A binder to this bacterial DUF4440 domain-containing protein must cover a surface of mixed chemistry, where aromatic rings and methionines lie among acidic and other polar groups. Burying the nonpolar side chains can drive association, but any polar group buried with them needs a partner to replace the water it loses.

Target sequence: MKKLLMVLLMLFITSSALYSQDDSDLKTKFNAMNKEFAQLMMADDFHGMIKWYADDIISMPSYQPMLRGIDELKKADEMHKQSGVKTTAFTLETTDVIDAGSYAIEIGTYTITMQIPGMDMPWTDNGKYMNVWESQDDGSYKMKVDTWNTDNNPWADMNKEEDHEKPVEKLETEDKK

Starting binder sequence: MFYYFSLETIALVLSSKDVDEEDREIIISLIRLSQFFRSDDDEGDKEIFRRLLKTIMEEYPDSKLIQSVVKFLLAQ

All structures and outcomes here come from computational prediction, with nothing measured in the laboratory. Each variant carries mutations in the binder and is compared with the reference, the best design up to that point.

T9V + F72Y leaves predicted binding unchanged. Binder Val9 rests against target Trp123 as the similarly shaped threonine does, while binder Tyr72 keeps target Met79 but loses Ser83. The starting design remains the reference.

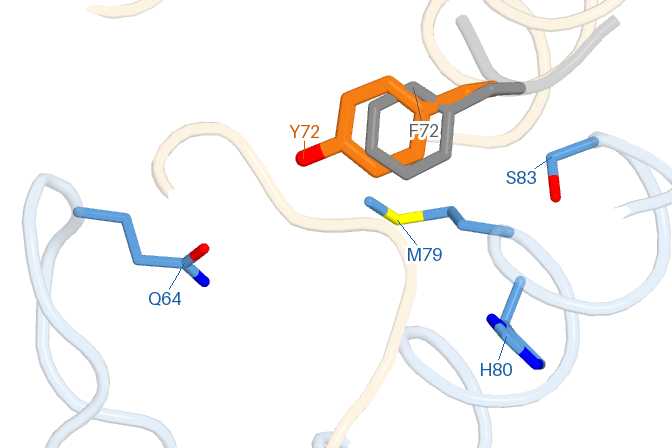
F72Y with target Gln64, Met79, His80 and Ser83, showing the old side chain in gray, the new in orange and target residues in blue. Here and below, any dashes link polar atoms that lie close in one sampled model; the text follows the consensus of the predictions, so the two can differ.

Q76M gives a predicted gain and becomes the reference. The binder's last residue touches target Met79 before and after, but a nonpolar thioether probably suits that neighbor better than an amide. Backbone hydrogen bonds also appear elsewhere, from binder Phe2 to target Asp146 and from binder Leu7 to target Gln64.

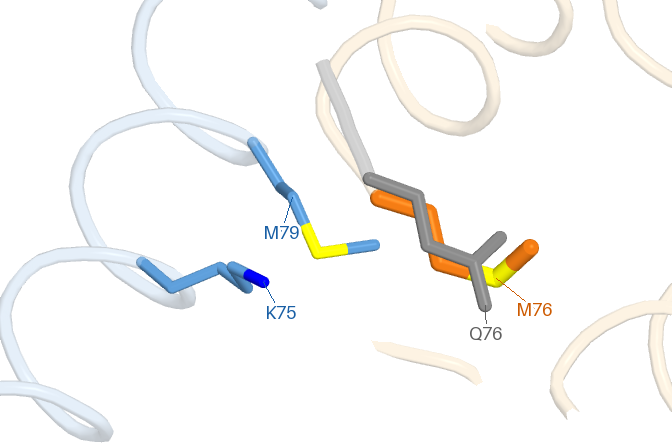
Q76M with target Lys75 and Met79.

F2Y is computed to be unfavorable and is dropped. In the binder's N-terminal loop, the ring still contacts target Met41, Phe46, Met49 and Asp77, adding a hydrogen bond to Asp77 but losing the backbone bond to Asp146. The new bond may not repay the cost of placing a hydroxyl in a largely nonpolar pocket.

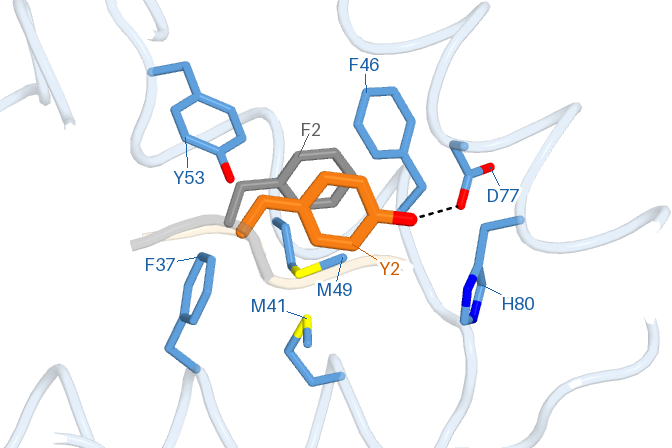
F2Y with target Met41, Phe46, Met49 and Asp77.

With S15R, predicted binding is greatly reduced, so the reference stands. Serine, in the binder's first helix, lies against target Pro154; arginine keeps that contact and hydrogen-bonds to the backbone of target Asn153. Although binder Tyr4 loses its bond to target Gln64, the contacts do not readily explain so large a loss.

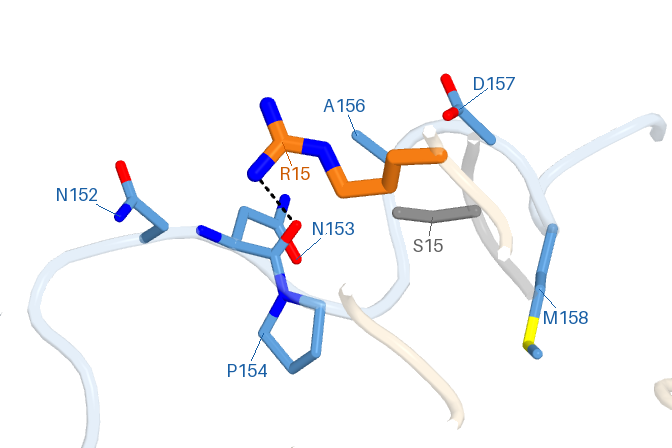
S15R with target Asn153 and Pro154.

A11Y is expected to be a stronger binder and is carried forward. Alanine in the first helix reaches only target Tyr63, whereas tyrosine also meets Pro154 and Trp155. Aromatic rings pack well against proline and one another, so the gain plausibly comes from covering this patch.

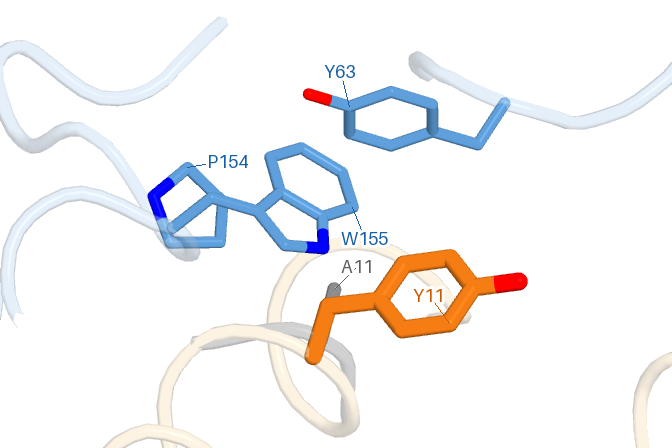
A11Y with target Tyr63, Pro154 and Trp155.

L65Y + S68L produces a large predicted loss and is discarded. In the binder's fourth helix, Tyr65 makes firmer contact than leucine, with target Gly118 and Met119. Leu68, however, gives up serine's hydrogen bond to the backbone of target Ser83 and its contact with Pro117. That may be the cost, but the two mutations cannot be separated.

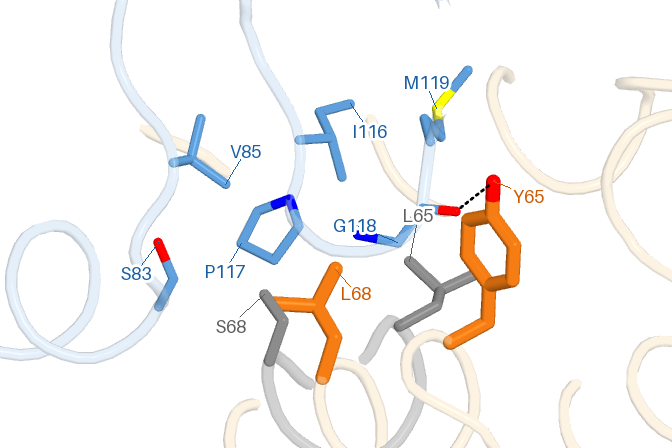
L65Y + S68L with target Ser83, Pro117, Gly118 and Met119.

For F2L + Y3F, predicted binding is about the same, and the reference is retained. Binder Phe2, by now modelled against target Phe37, Phe46, Tyr53, Leu73 and Trp148, gives way to a leucine that packs only against Leu73. Binder Phe3 loses the hydrogen bond to target Asp125 and trades Ile112 and Met114 for Leu92. Why these losses are tolerated is unclear.

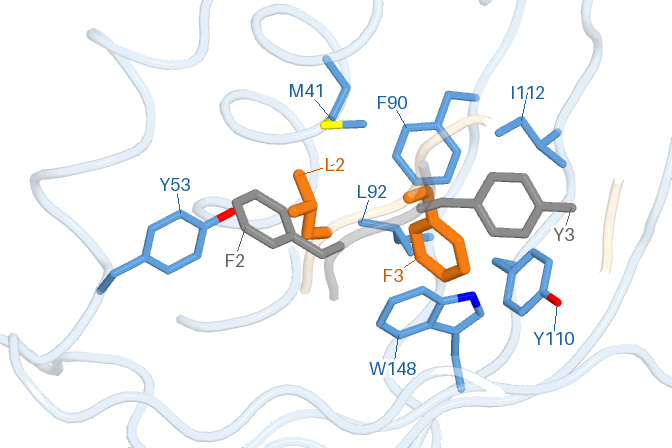
F2L + Y3F with target Tyr53, Phe90, Leu92, Ile112 and Trp148.

F2E reduces predicted binding and is not kept. Glutamate hydrogen-bonds to target Tyr53 but abandons Phe37, Phe46 and Trp148, and brings its charge close to Asp146. Lost aromatic packing and repulsion between carboxylates probably both contribute.

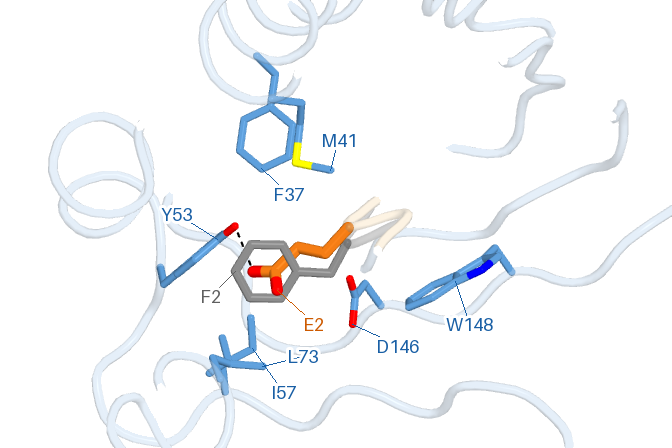
F2E with target Phe37, Tyr53, Asp146 and Trp148.

E8T is computed to be strongly unfavorable, leaving the reference in place. Binder Glu8, in the first helix, hydrogen-bonds to target Ser62 and the backbone of Thr150, and lies against Tyr63 and Asn149. Threonine bonds instead to target Gln64 and the Ser62 backbone, and no longer reaches Thr150. Glutamate's reach seems to matter more than its unfavorable proximity to target Asp125.

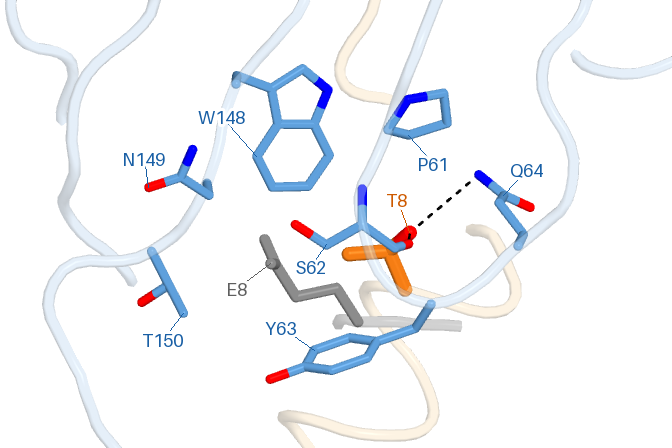
E8T with target Ser62, Tyr63, Gln64, Asn149 and Thr150.

L7W + E25Y is expected to be a much weaker binder and is set aside. Binder Trp7 still touches target Gln64 but loses leucine's backbone bond to it, along with the contact with Tyr63. Binder position 25, in the second helix, has no persistent target contact in either form. A poorly fitting indole is a plausible cause, though an indirect effect of Tyr25 cannot be excluded.

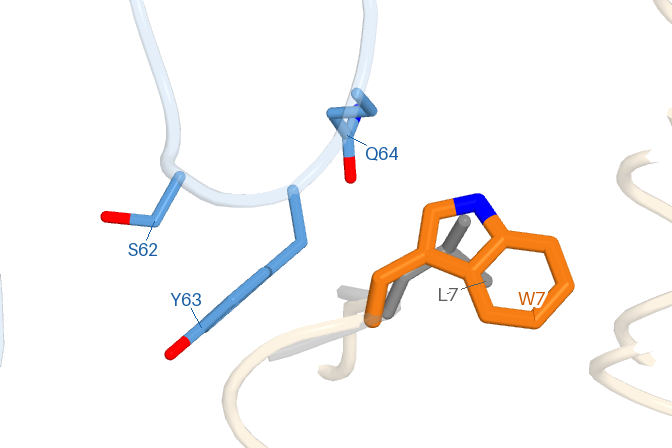
L7W with target Ser62, Tyr63 and Gln64.

Y4T + F72Y improves predicted binding and becomes the reference. Binder Thr4 keeps target His80 but releases Ala76 and Asp77, which binder Phe2 now contacts while gaining a backbone bond to target Trp148. Binder Tyr72 retains target Met79 and Ser83. The smaller residue at position 4 may let Phe2 settle, although neither mutation is tested alone.

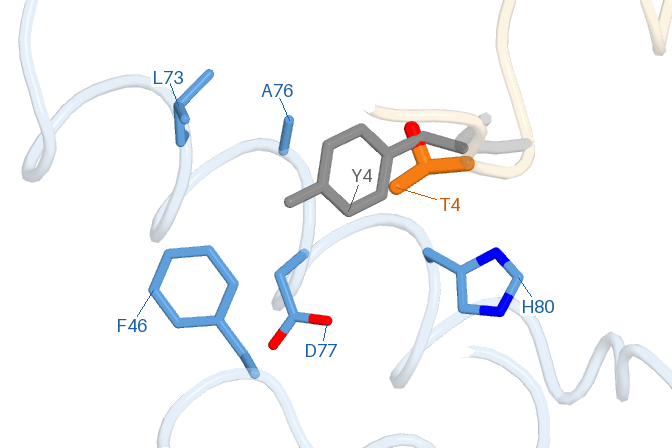
Y4T with target Ala76, Asp77 and His80.

R24S + Y72W is neutral for predicted binding and is not adopted. Binder position 24 stays away from the interface, and Trp72 covers the same target residues as tyrosine, Met79 and Ser83. The larger ring apparently finds nothing more to bury.

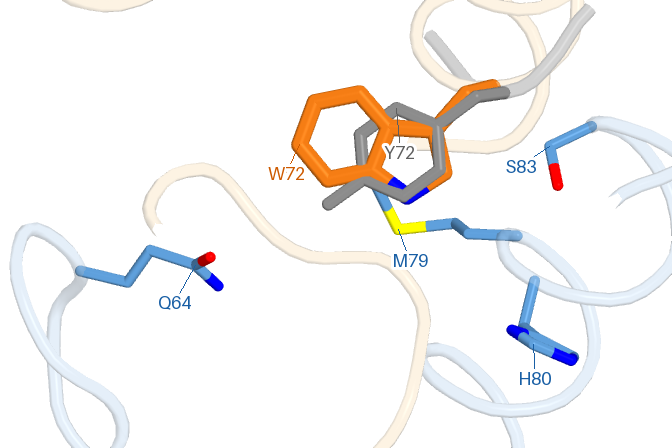
Y72W with target Met79 and Ser83.

A large predicted loss follows from F2L + S15R, which is dropped. Binder Leu2 keeps target Phe46 and Leu73 and gains Met49, but loses Tyr53, Ala76, Asp77 and the backbone bonds to Asp146 and Trp148. Binder Arg15 again bonds to the backbone of target Asn153. Since S15R alone is strongly unfavorable in an earlier reference, it probably contributes here.

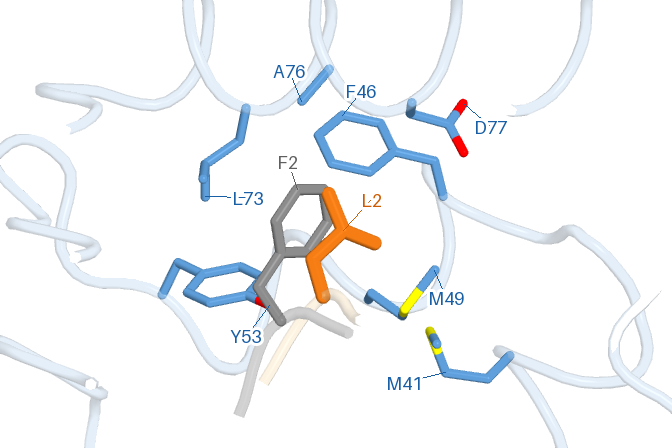
F2L with target Phe46, Met49, Tyr53 and Leu73.

F2L alone reduces predicted binding, less severely, and is also dropped. Leucine shows the same contacts as in the preceding variant and again lacks both backbone bonds. The flat phenyl ring appears to seat this loop better, though the neutral result of F2L + Y3F suggests that its advantage depends on the surrounding sequence.

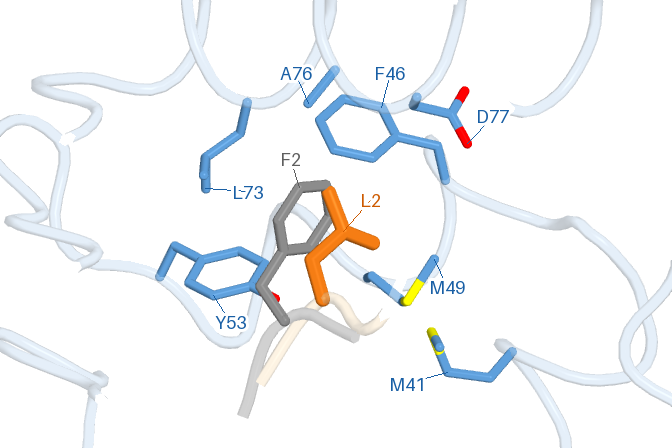
F2L with target Phe46, Tyr53, Leu73, Ala76 and Asp77.

T9V alone leaves predicted binding essentially unchanged, and threonine stays. Either side chain rests on target Trp123, which suggests that a small branched shape suffices and the hydroxyl is dispensable.

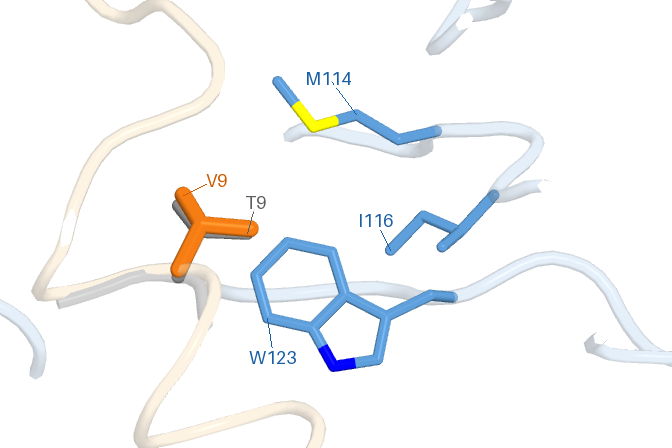
T9V with target Met114, Ile116 and Trp123.

A75L is computed to be unfavorable and is not retained. At the end of the binder's fourth helix, leucine touches the same target residues as alanine: Glu78, Met79 and Gln82. Extra bulk on this partly polar surface may shift the binder, since its Phe2 loses target Tyr53 and its Leu7 no longer packs against target Gln64.

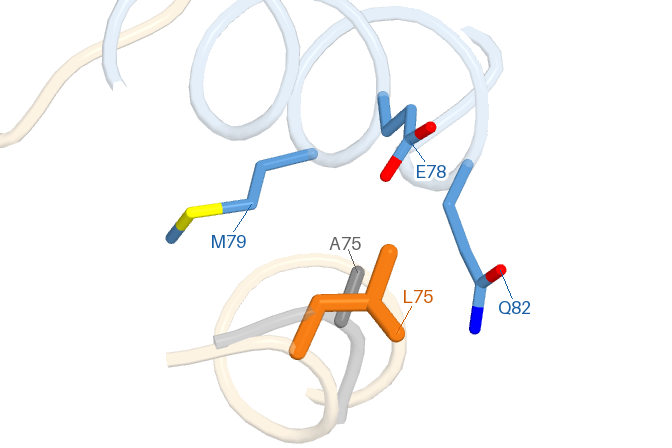
A75L with target Glu78, Met79 and Gln82.

With F2L + A75L, predicted binding is greatly reduced, and the reference holds. Binder Leu2 again lacks the backbone bonds, Leu75 finds no new partner, and Leu7 loses its hydrogen bond to target Gln64. Each mutation is unfavorable alone, and their costs appear to accumulate.

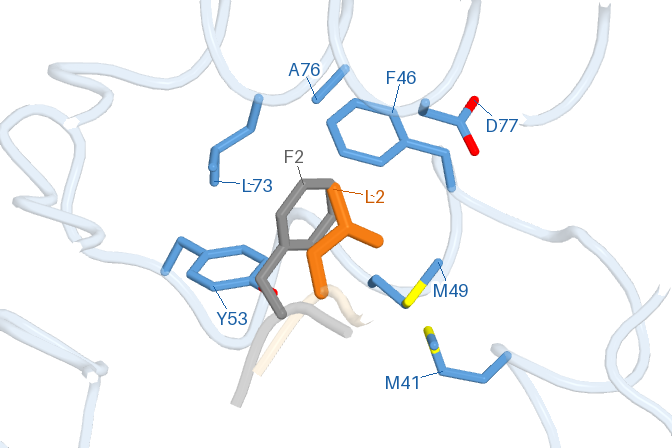
F2L with target Phe46, Met49, Tyr53 and Leu73.

The best design overall is therefore Y4T + A11Y + F72Y + Q76M. It has a confidently modelled interface and is expected to be a much stronger binder than the starting design.

Final binder sequence: MFYTFSLETIYLVLSSKDVDEEDREIIISLIRLSQFFRSDDDEGDKEIFRRLLKTIMEEYPDSKLIQSVVKYLLAM

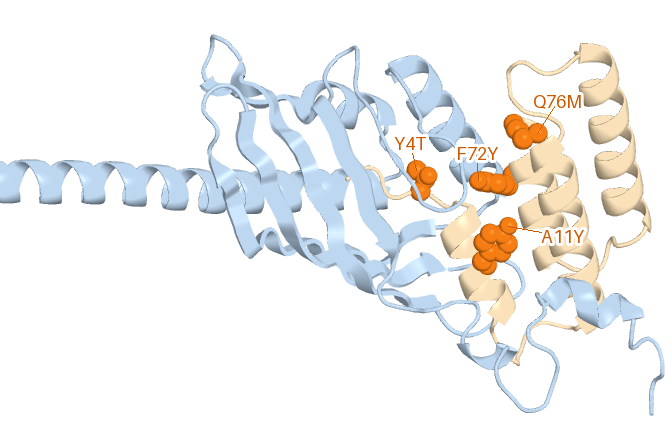
The final complex, with the target in pale blue, the binder in pale orange and side chains that differ from the start as orange spheres.

For this target, the predictions favor an N-terminal loop that combines nonpolar packing with backbone hydrogen bonds. Phenylalanine is preferred at binder position 2, among target Phe46, Tyr53 and Leu73, while binder Met1 and Tyr3 cover target Phe90, Tyr110 and Trp148. A small residue at position 4 may leave Phe2 room. In the first helix, the favored features are a long hydrogen-bonding glutamate at 8 for target Ser62 and Thr150, and an aromatic ring at 11 for target Tyr63, Pro154 and Trp155. Near the C-terminus, an aromatic residue at 72 and methionine at 76 suit target Met79.

The predictions argue against a hydroxyl or negative charge at binder position 2, threonine at 8, arginine at 15 and leucine at 75. Less certainly, because their replacements come only in pairs, they favor keeping binder Leu7 and Ser68. Added bulk is favored where it covers more nonpolar surface, and a new hydrogen bond alone is no assurance of a predicted gain.